# Mutating a minibinder against a Bifidobacterium transcriptional regulator

The target is a winged helix-turn-helix transcriptional regulator from Bifidobacterium, or possibly one domain of it.

Target sequence: MEHCPESIRLLGDHLTLYIIHVLRHGEVRFSELRRLLGNANPVTLTARLKKLEAGGIIVRKVETIDRQSVSYGLTRLGEEATGILDAYEHFAEAAEHLAEHPEE

Starting binder, 87 residues: MSARELAERLRRKLEEFARGLDPEKRRLIREIVEAELRGDKERARELHLKLYRAGLADPEDVMFLFRVGAAARRILKKVEEEERAAQ

In silico complex, binder last:
């Protein structure tokens, strides 16, 4: 129960969508993720990552080699969310196409 | 539009976006798009991580790759639909 409503609510914003997009390709360090998201405020990003972890969408890992850096990856549930990302962009693409070709 | 025409449109958007990019970044992004278009998920994953780890990607690149990846996967589904309709 805790995962279903929280997981759905978390997917309702752009920061979450971009985090999942970046992580769909593999584990990414916090510093890399922050930079890739436009140098997101670290307090804001950390809070969101904690919510995503609590919601079972991502997993936090301590780097084996460095031991001082933290990386993130998608869980199985997080992998399922990538289909939502694809559908979102498909709709956005369709909207752009119709705006460019109104006679269709 | 056919899957072929959609892929050509995607490649045109790629070249427009890639104009003015650092040559190393441009090559990696081109390779990513081609891997996505052929459905080579493992290669696309490897190339994205290479781009990220090299510190070459900025937020505009991430946004572009998000859109391109989704478009490529849509095109692949259209290829499948077209093949099924031809049987």
């Amino acid at each position: 129960m805790e995962h279903c409503p929280e997981s759905i609510r978390l997917l309702g914003d752009h920061l979450t969508l971009y985090i999942i997009h970046v992580l769909r390709h593999g584990e990414v360090r916090f510093s890399e993720l922050r930079r890739l998201l436009g140098n997101a405020n670290p307090v804001t990003l950390t809070a969101r990552l904690k919510k995503l972890e609590a919601g079972g969408i991502i997993v936090r890992k301590v780097e084996t080699i460095d031991r001082q850096s933290v990386s993130y990856g998608l869980t199985r549930l997080g992998e399922e969310a990538t289909g939502i990302l694809d559908a979102y962009e498909h709709f956005a693409e369709a909207a752009e196409h119709l705006a460019e070709h109104p006679e269709e | 539009m056919s899957a072929r025409e959609l892929a050509e449109r995607l490649r045109r958007k790629l070249e427009e976006f890639a104009r003015g990019l650092d040559p190393e970044k441009r090559r990696l992004i081109r390779e990513i798009v081609e891997a996505e278009l052929r459905g080579d998920k493992e290669r696309a994953r490897e190339l994205h991580l290479k781009l990220y780890r090299a510190g070459l990607a900025d937020p505009e690149d991430v946004m572009f790759l998000f859109r391109v990846g989704a478009a490529a996967r849509r095109i692949l589904k259209k290829v499948e639909e077209e093949e099924r309709a031809a049987q």

The site on the target combines nonpolar side chains (Y18, V22, L36, L85), a helix end and loop around H25, and an acidic helical face bearing D86, E89 and E93. The binder meets it mainly through helices 3 and 4. All structures and changes in binding here come from computation, not measurement. Each mutant is built on, and compared with, the best design so far, called the incumbent.

## A71R

When it comes to A71R, predicted binding gets better. The alanine, on binder helix 4, has no steady target contact. Arginine packs against target E89 and E93 and forms salt bridges with them and with E96. Its length and positive charge seem to suit this acidic face, even though binder K13 loses its bridge to target E93. This mutant becomes the incumbent.

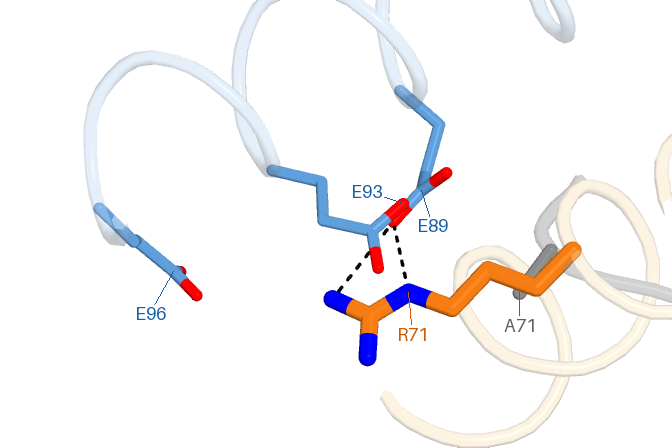
A71R beside target E89, E93 and E96, with the old side chain in gray, the new in orange and target residues in blue. Dashes in these pictures mark polar contacts in a single prediction; some don't hold up in repeat predictions, and the text doesn't count them.

## A57D and R73H

What is modeled here is A57D with R73H, and the pair appears to impair binding severely. In the incumbent, loop residue A57 grazes target R35 and L36, while R73 on helix 4 forms a salt bridge with target D86, near the like charge of R24. The mutant cannot be placed reliably on the target, so its contacts offer no explanation.

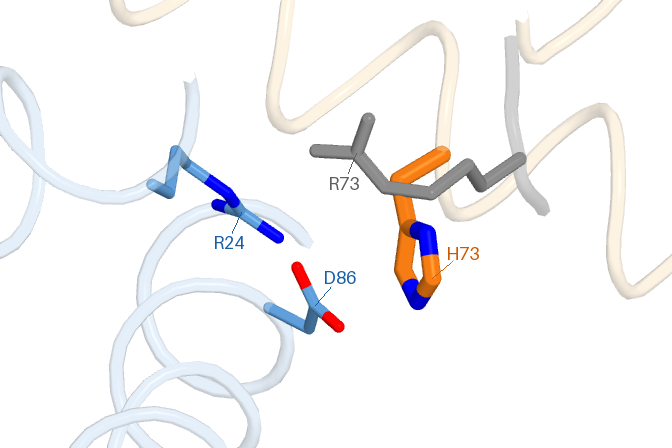
R73H with target R24 and D86.

## R71T and R73N

With R71T and R73N applied, binding is expected to fall sharply. Threonine gives up the salt bridges to target E89, E93 and E96, and asparagine holds target D86 by a hydrogen bond in place of a salt bridge. Binder R67 gains a bridge to target E89, but that apparently cannot offset the positive charge removed from helix 4.

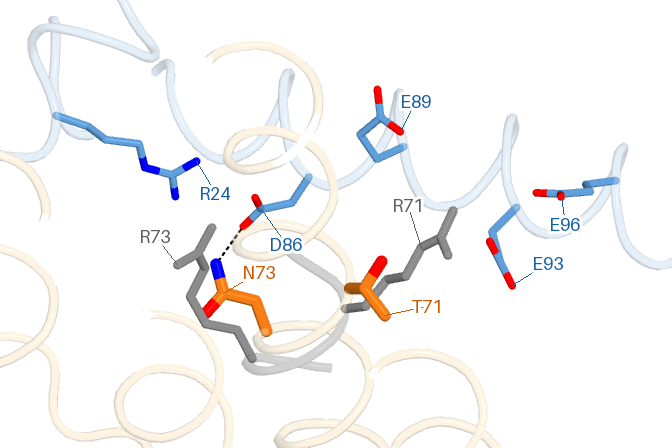
R71T and R73N with target R24, D86, E89, E93 and E96.

## M63W and R73D

If I had to sum up the prediction for M63W with R73D, it would be far worse. On helix 4, tryptophan trades methionine's contact with target Y18 for one with Y88, and binder F66 also leaves Y18. Aspartate puts a negative charge beside target D86, formerly a salt-bridge partner. Repulsion and disturbed packing could both contribute.

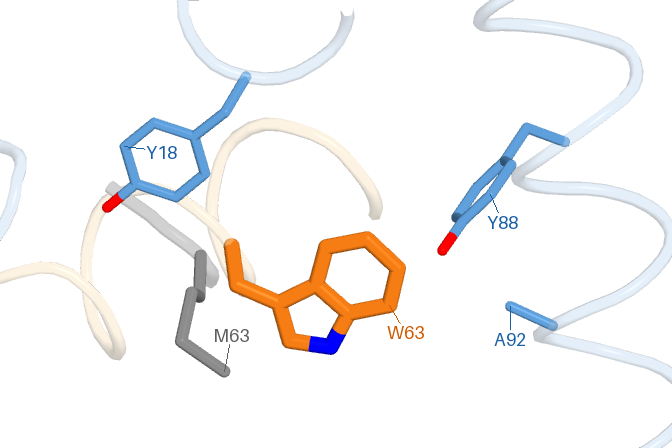
M63W among target Y18, Y88 and A92.

## P59G and A70V

Now, when it comes to P59G with A70V, computed binding gets much worse. Binder P59 rests against target G38, which glycine only brushes, and glycine may also loosen helix 4. Valine keeps alanine's contacts with target D86 and E89, but binder R74 loses its bridges to target E89 and E93. Either mutation could be responsible.

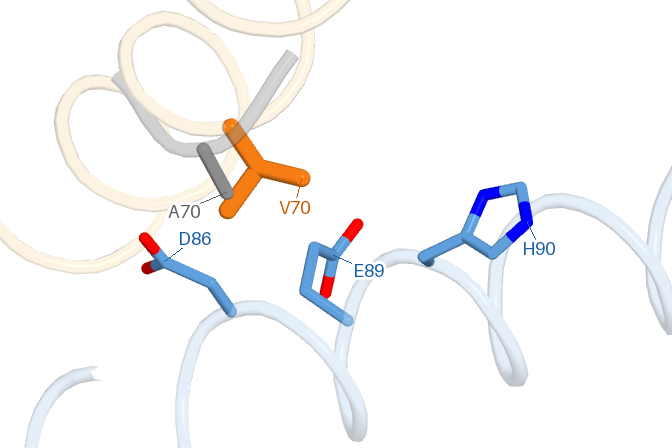
A70V beside target D86, E89 and H90.

## A70V and R71L

The modeled change is A70V with R71L, and it appears to weaken binding greatly. Valine again lies against target D86 and E89, while uncharged leucine keeps none of R71's contacts with the target's glutamates. Binder R74 loses its salt bridges too. The missing charge is a plausible cause, although valine's share cannot be separated out.

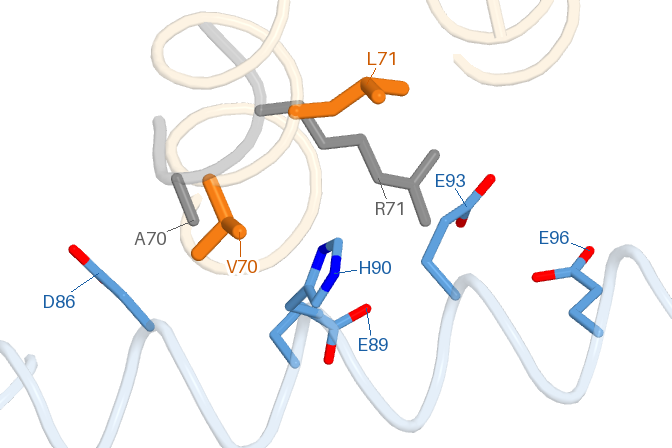
A70V and R71L with target D86, E89, H90, E93 and E96.

## L65A and R71E

With L65A and R71E applied, predicted binding is greatly reduced. On helix 4, L65 only skims target H21, whereas R71 pairs with target E89, E93 and E96. A glutamate would probably be repelled there, and shortening the leucine might affect the binder's own packing. No dependable arrangement of the complex emerges to check either idea.

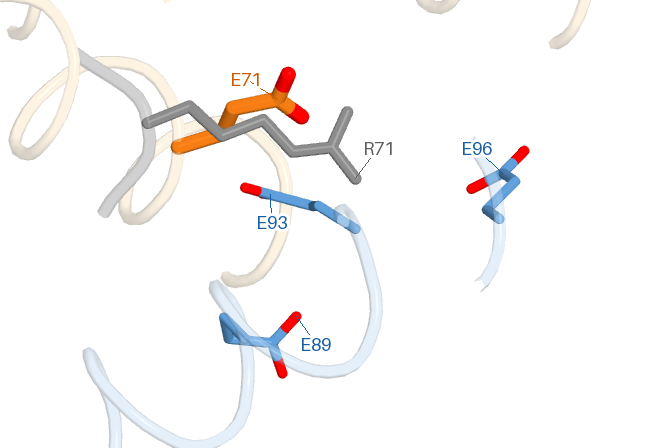
R71E with target E89, E93 and E96.

## R73L

Summed up briefly, the prediction for R73L is far worse. Leucine touches target D86 but cannot form arginine's salt bridge, and neighboring binder R74 loses its bridge to target E89. This lone mutation suggests that pairing with D86 is worth more than relief from the like charge of target R24.

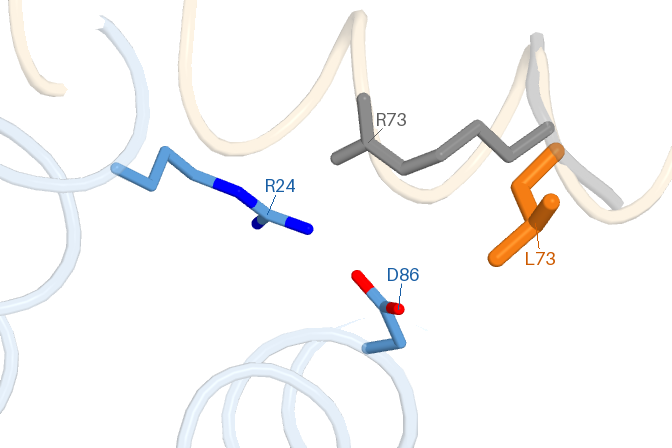
R73L beside target R24 and D86.

## A44P and L49Q

When it comes to A44P with L49Q, both on helix 3, modeled binding improves. Proline lightly touches target H25, where alanine has no steady contact. Glutamine replaces leucine's packing against target H25 and G26 with hydrogen bonds to the backbone of H25 and E27, while binder R53 gives up its bond to E27.

An amide can both donate and accept hydrogen bonds, which plausibly suits exposed backbone, though this pair does not isolate its effect. Both mutations join A71R in the new incumbent.

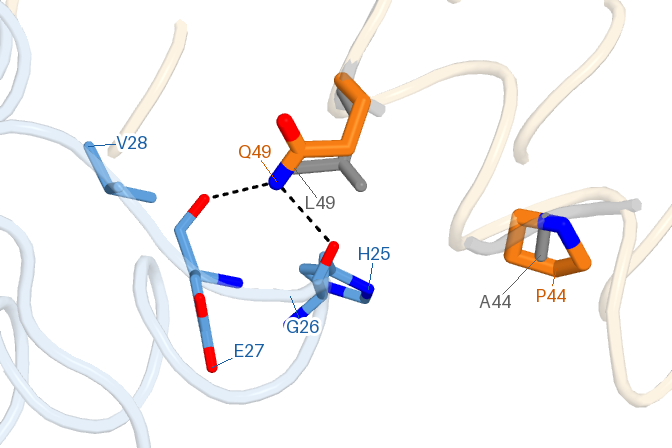
L49Q and A44P with target H25, G26, E27 and V28.

## Q49A and R74K

What is modeled in this case is Q49A with R74K, and it appears to impair binding. Alanine cannot make glutamine's hydrogen bonds to the target backbone. On helix 4, lysine still lies against target H90 but lacks arginine's hydrogen bond to it and the bridges to E89 and E93. Keeping the charge does not preserve these contacts, though either mutation may explain the decline.

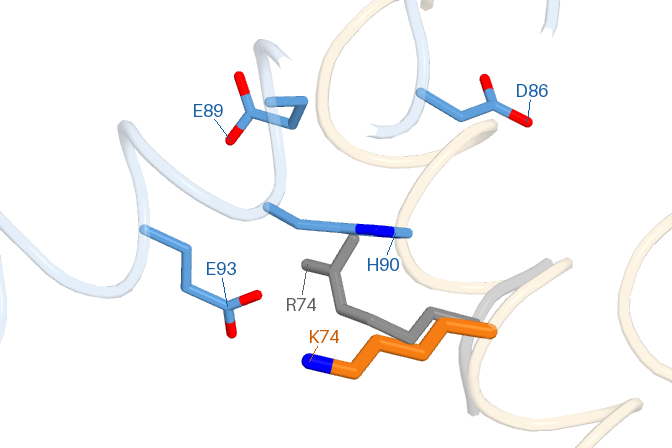
R74K with target D86, E89, H90 and E93.

## R67Y

With R67Y applied, binding is expected to drop steeply. Both side chains pack against target E89 from helix 4, so the visible losses lie elsewhere: binder R71 no longer bridges to target E96, nor binder R74 to target E89 and E93. The bulky ring may unsettle this neighboring network of charges.

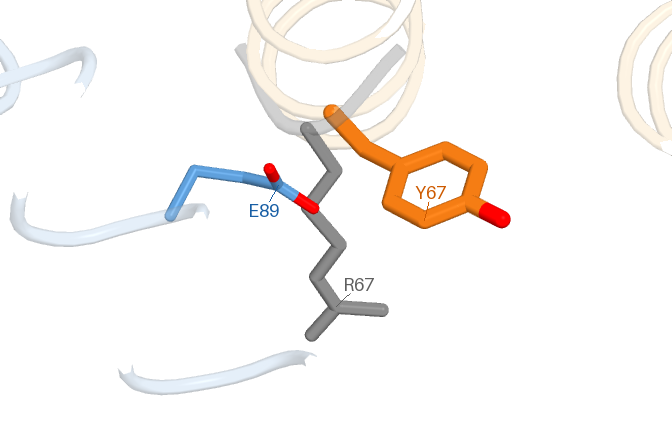
R67Y beside target E89.

## P44V and R53K

In a word, the prediction for P44V with R53K is neutral. Valine grazes target H25 just as proline does. Farther along helix 3, R53 has only a faint contact with target E32, so lysine seems to forfeit little by losing it. Binder F66 also drops a backbone hydrogen bond with target H21. The incumbent stays.

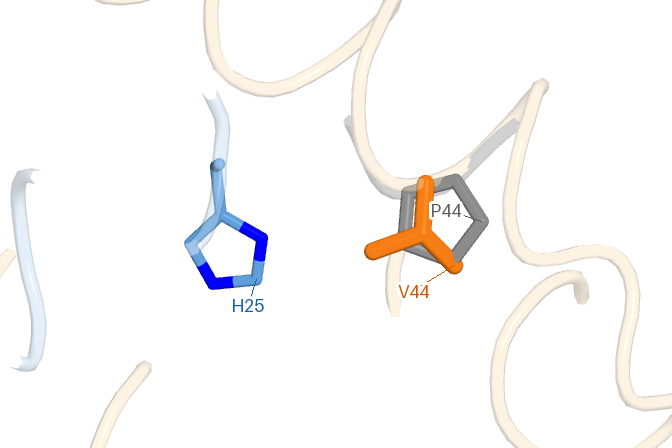
P44V beside target H25.

## R71A

Now, when it comes to R71A, predicted binding gets worse. Restoring the original alanine leaves a light touch on target E93 in place of salt bridges to E89, E93 and E96, and binder R74 loses its own bridge to E89. The reversal supports the idea that arginine's reach and charge still matter after the changes to helix 3.

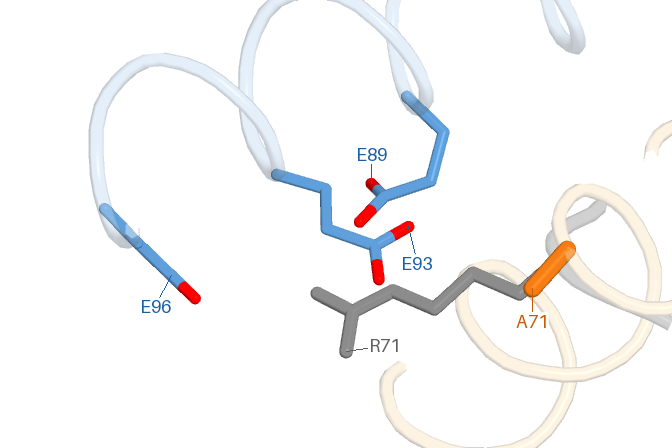
R71A with target E89, E93 and E96.

## P44S

The mutation modeled here is P44S, and it appears to leave binding about the same. Serine, like proline, makes only glancing contact with target H25. Because valine is also tolerated, L49Q looks the likelier source of the gain from A44P with L49Q. The incumbent keeps its proline.

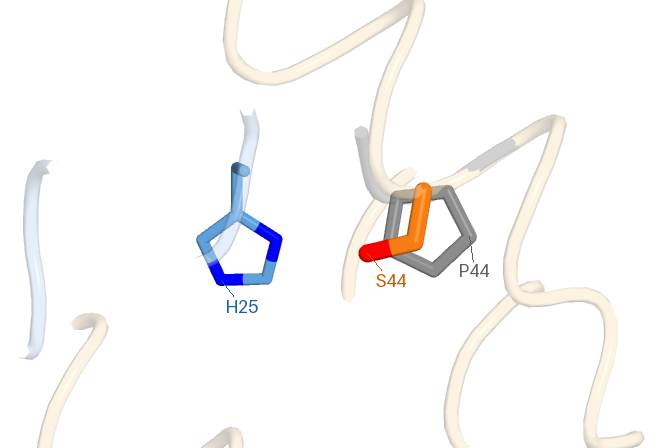
P44S beside target H25.

## Q49L and F66L

With Q49L and F66L applied, computed binding is much reduced. Binder position 49 returns from hydrogen bonding to packing against target H25 and G26. On helix 4, F66 spans target Y18, H21, L85, Y88 and E89, and the smaller leucine misses the tyrosines. The aromatic ring probably fills this patch better, but the blame cannot be divided between the mutations.

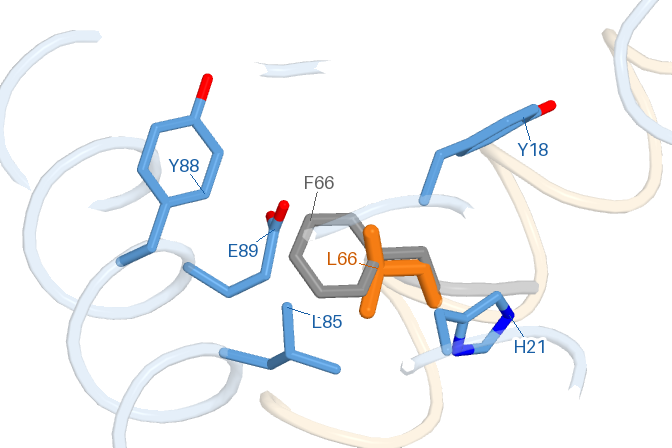
F66L among target Y18, H21, L85, Y88 and E89.

## A70S

If I had to give the predicted effect of A70S one word, it would be neutral. Serine preserves the packing against target D86 and E89 and adds a hydrogen bond to D86. Meanwhile, binder F66 and R74 lose hydrogen bonds with target H21 and H90, respectively. The gain and losses may cancel, and the incumbent retains alanine.

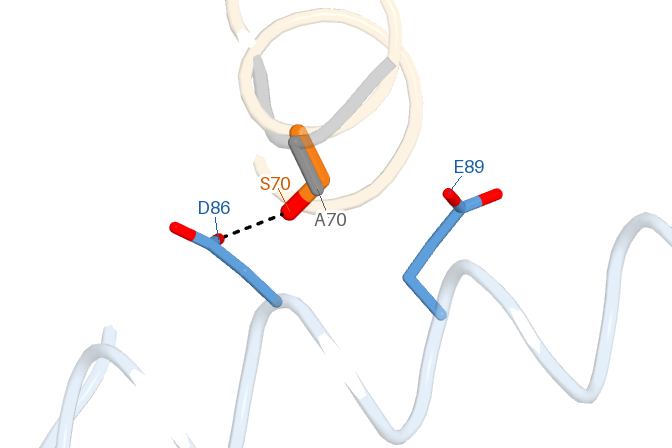
A70S beside target D86 and E89.

## R45K and R67E

As for R45K with R67E, modeled binding stays about where it was. Lysine on helix 3 maintains the packing against target H25. Glutamate still contacts target E89, despite bringing like charge close to E89 and E96. The contacts do not explain this tolerance, but it suggests that R67Y suffers from shape more than from lost charge. Neither mutation is kept.

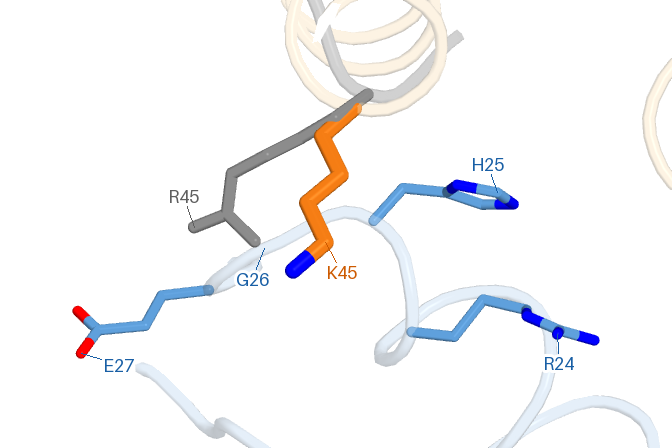
R45K with target R24, H25, G26 and E27.

## A57I

What is modeled here is A57I, and it appears to weaken binding. Isoleucine in the binder loop packs against target L36, which alanine only brushes, while binder F66 loses its backbone hydrogen bond with target H21. That bond also disappears in neutral mutants, so the contacts leave this result unexplained.

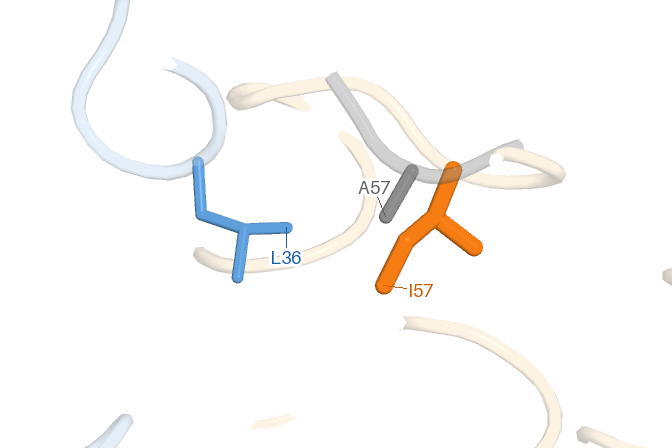
A57I beside target L36.

## R9N

With R9N applied, binding is predicted to be roughly maintained. R9 on binder helix 1 forms a salt bridge with target E100, whereas asparagine makes no lasting contact. The bridge seems dispensable, perhaps because charges at an interface's edge are well served by water. The incumbent is unchanged.

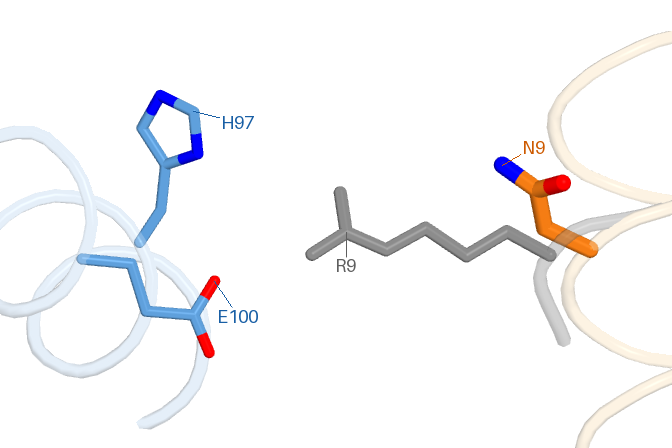
R9N with target H97 and E100.

## The design with A44P, L49Q and A71R

The best design overall carries A44P, L49Q and A71R. It is predicted to bind far better than the starting design, and its interface is modeled with confidence.

Final sequence: MSARELAERLRRKLEEFARGLDPEKRRLIREIVEAELRGDKERPRELHQKLYRAGLADPEDVMFLFRVGARARRILKKVEEEERAAQ

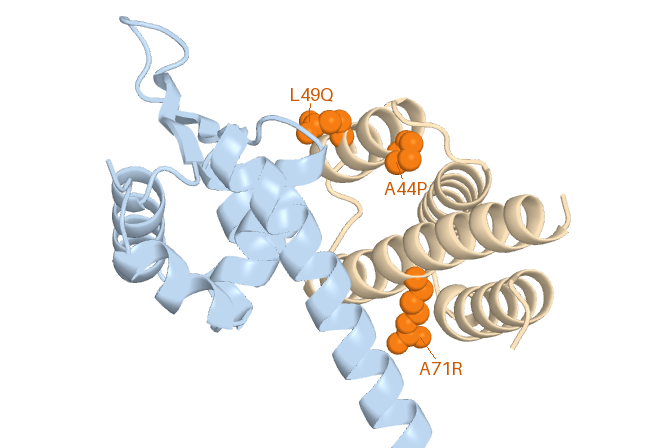
The final complex, with the target in pale blue, the binder in pale orange and the side chains that differ from the start as orange spheres.

## What this target wants from a binder

The predictions favor arginines on binder helix 4 facing the target's acidic helix: R71 for target E89, E93 and E96, and R73 for target D86. Single mutations support both. Binder R74 joins this network and hydrogen bonds to target H90, while binder F66 lays an aromatic ring against the patch around target Y18 and Y88. The evidence for those two comes from paired mutations.

On helix 3, the predictions lean toward glutamine at position 49 to hydrogen bond with the target backbone at H25 and E27. Binder Y52 and V62 supply packing around target L36, although neither is varied. Binder position 70 accepts small side chains, alanine or serine, and positions 9, 44, 45 and 53 tolerate the substitutions tried.

The predictions argue against removing the positive charge at binder position 71 or 73, and against tyrosine at 67 or isoleucine at 57. Glycine at 59, tryptophan at 63 and valine at 70 also deserve caution, though each appears only alongside another mutation.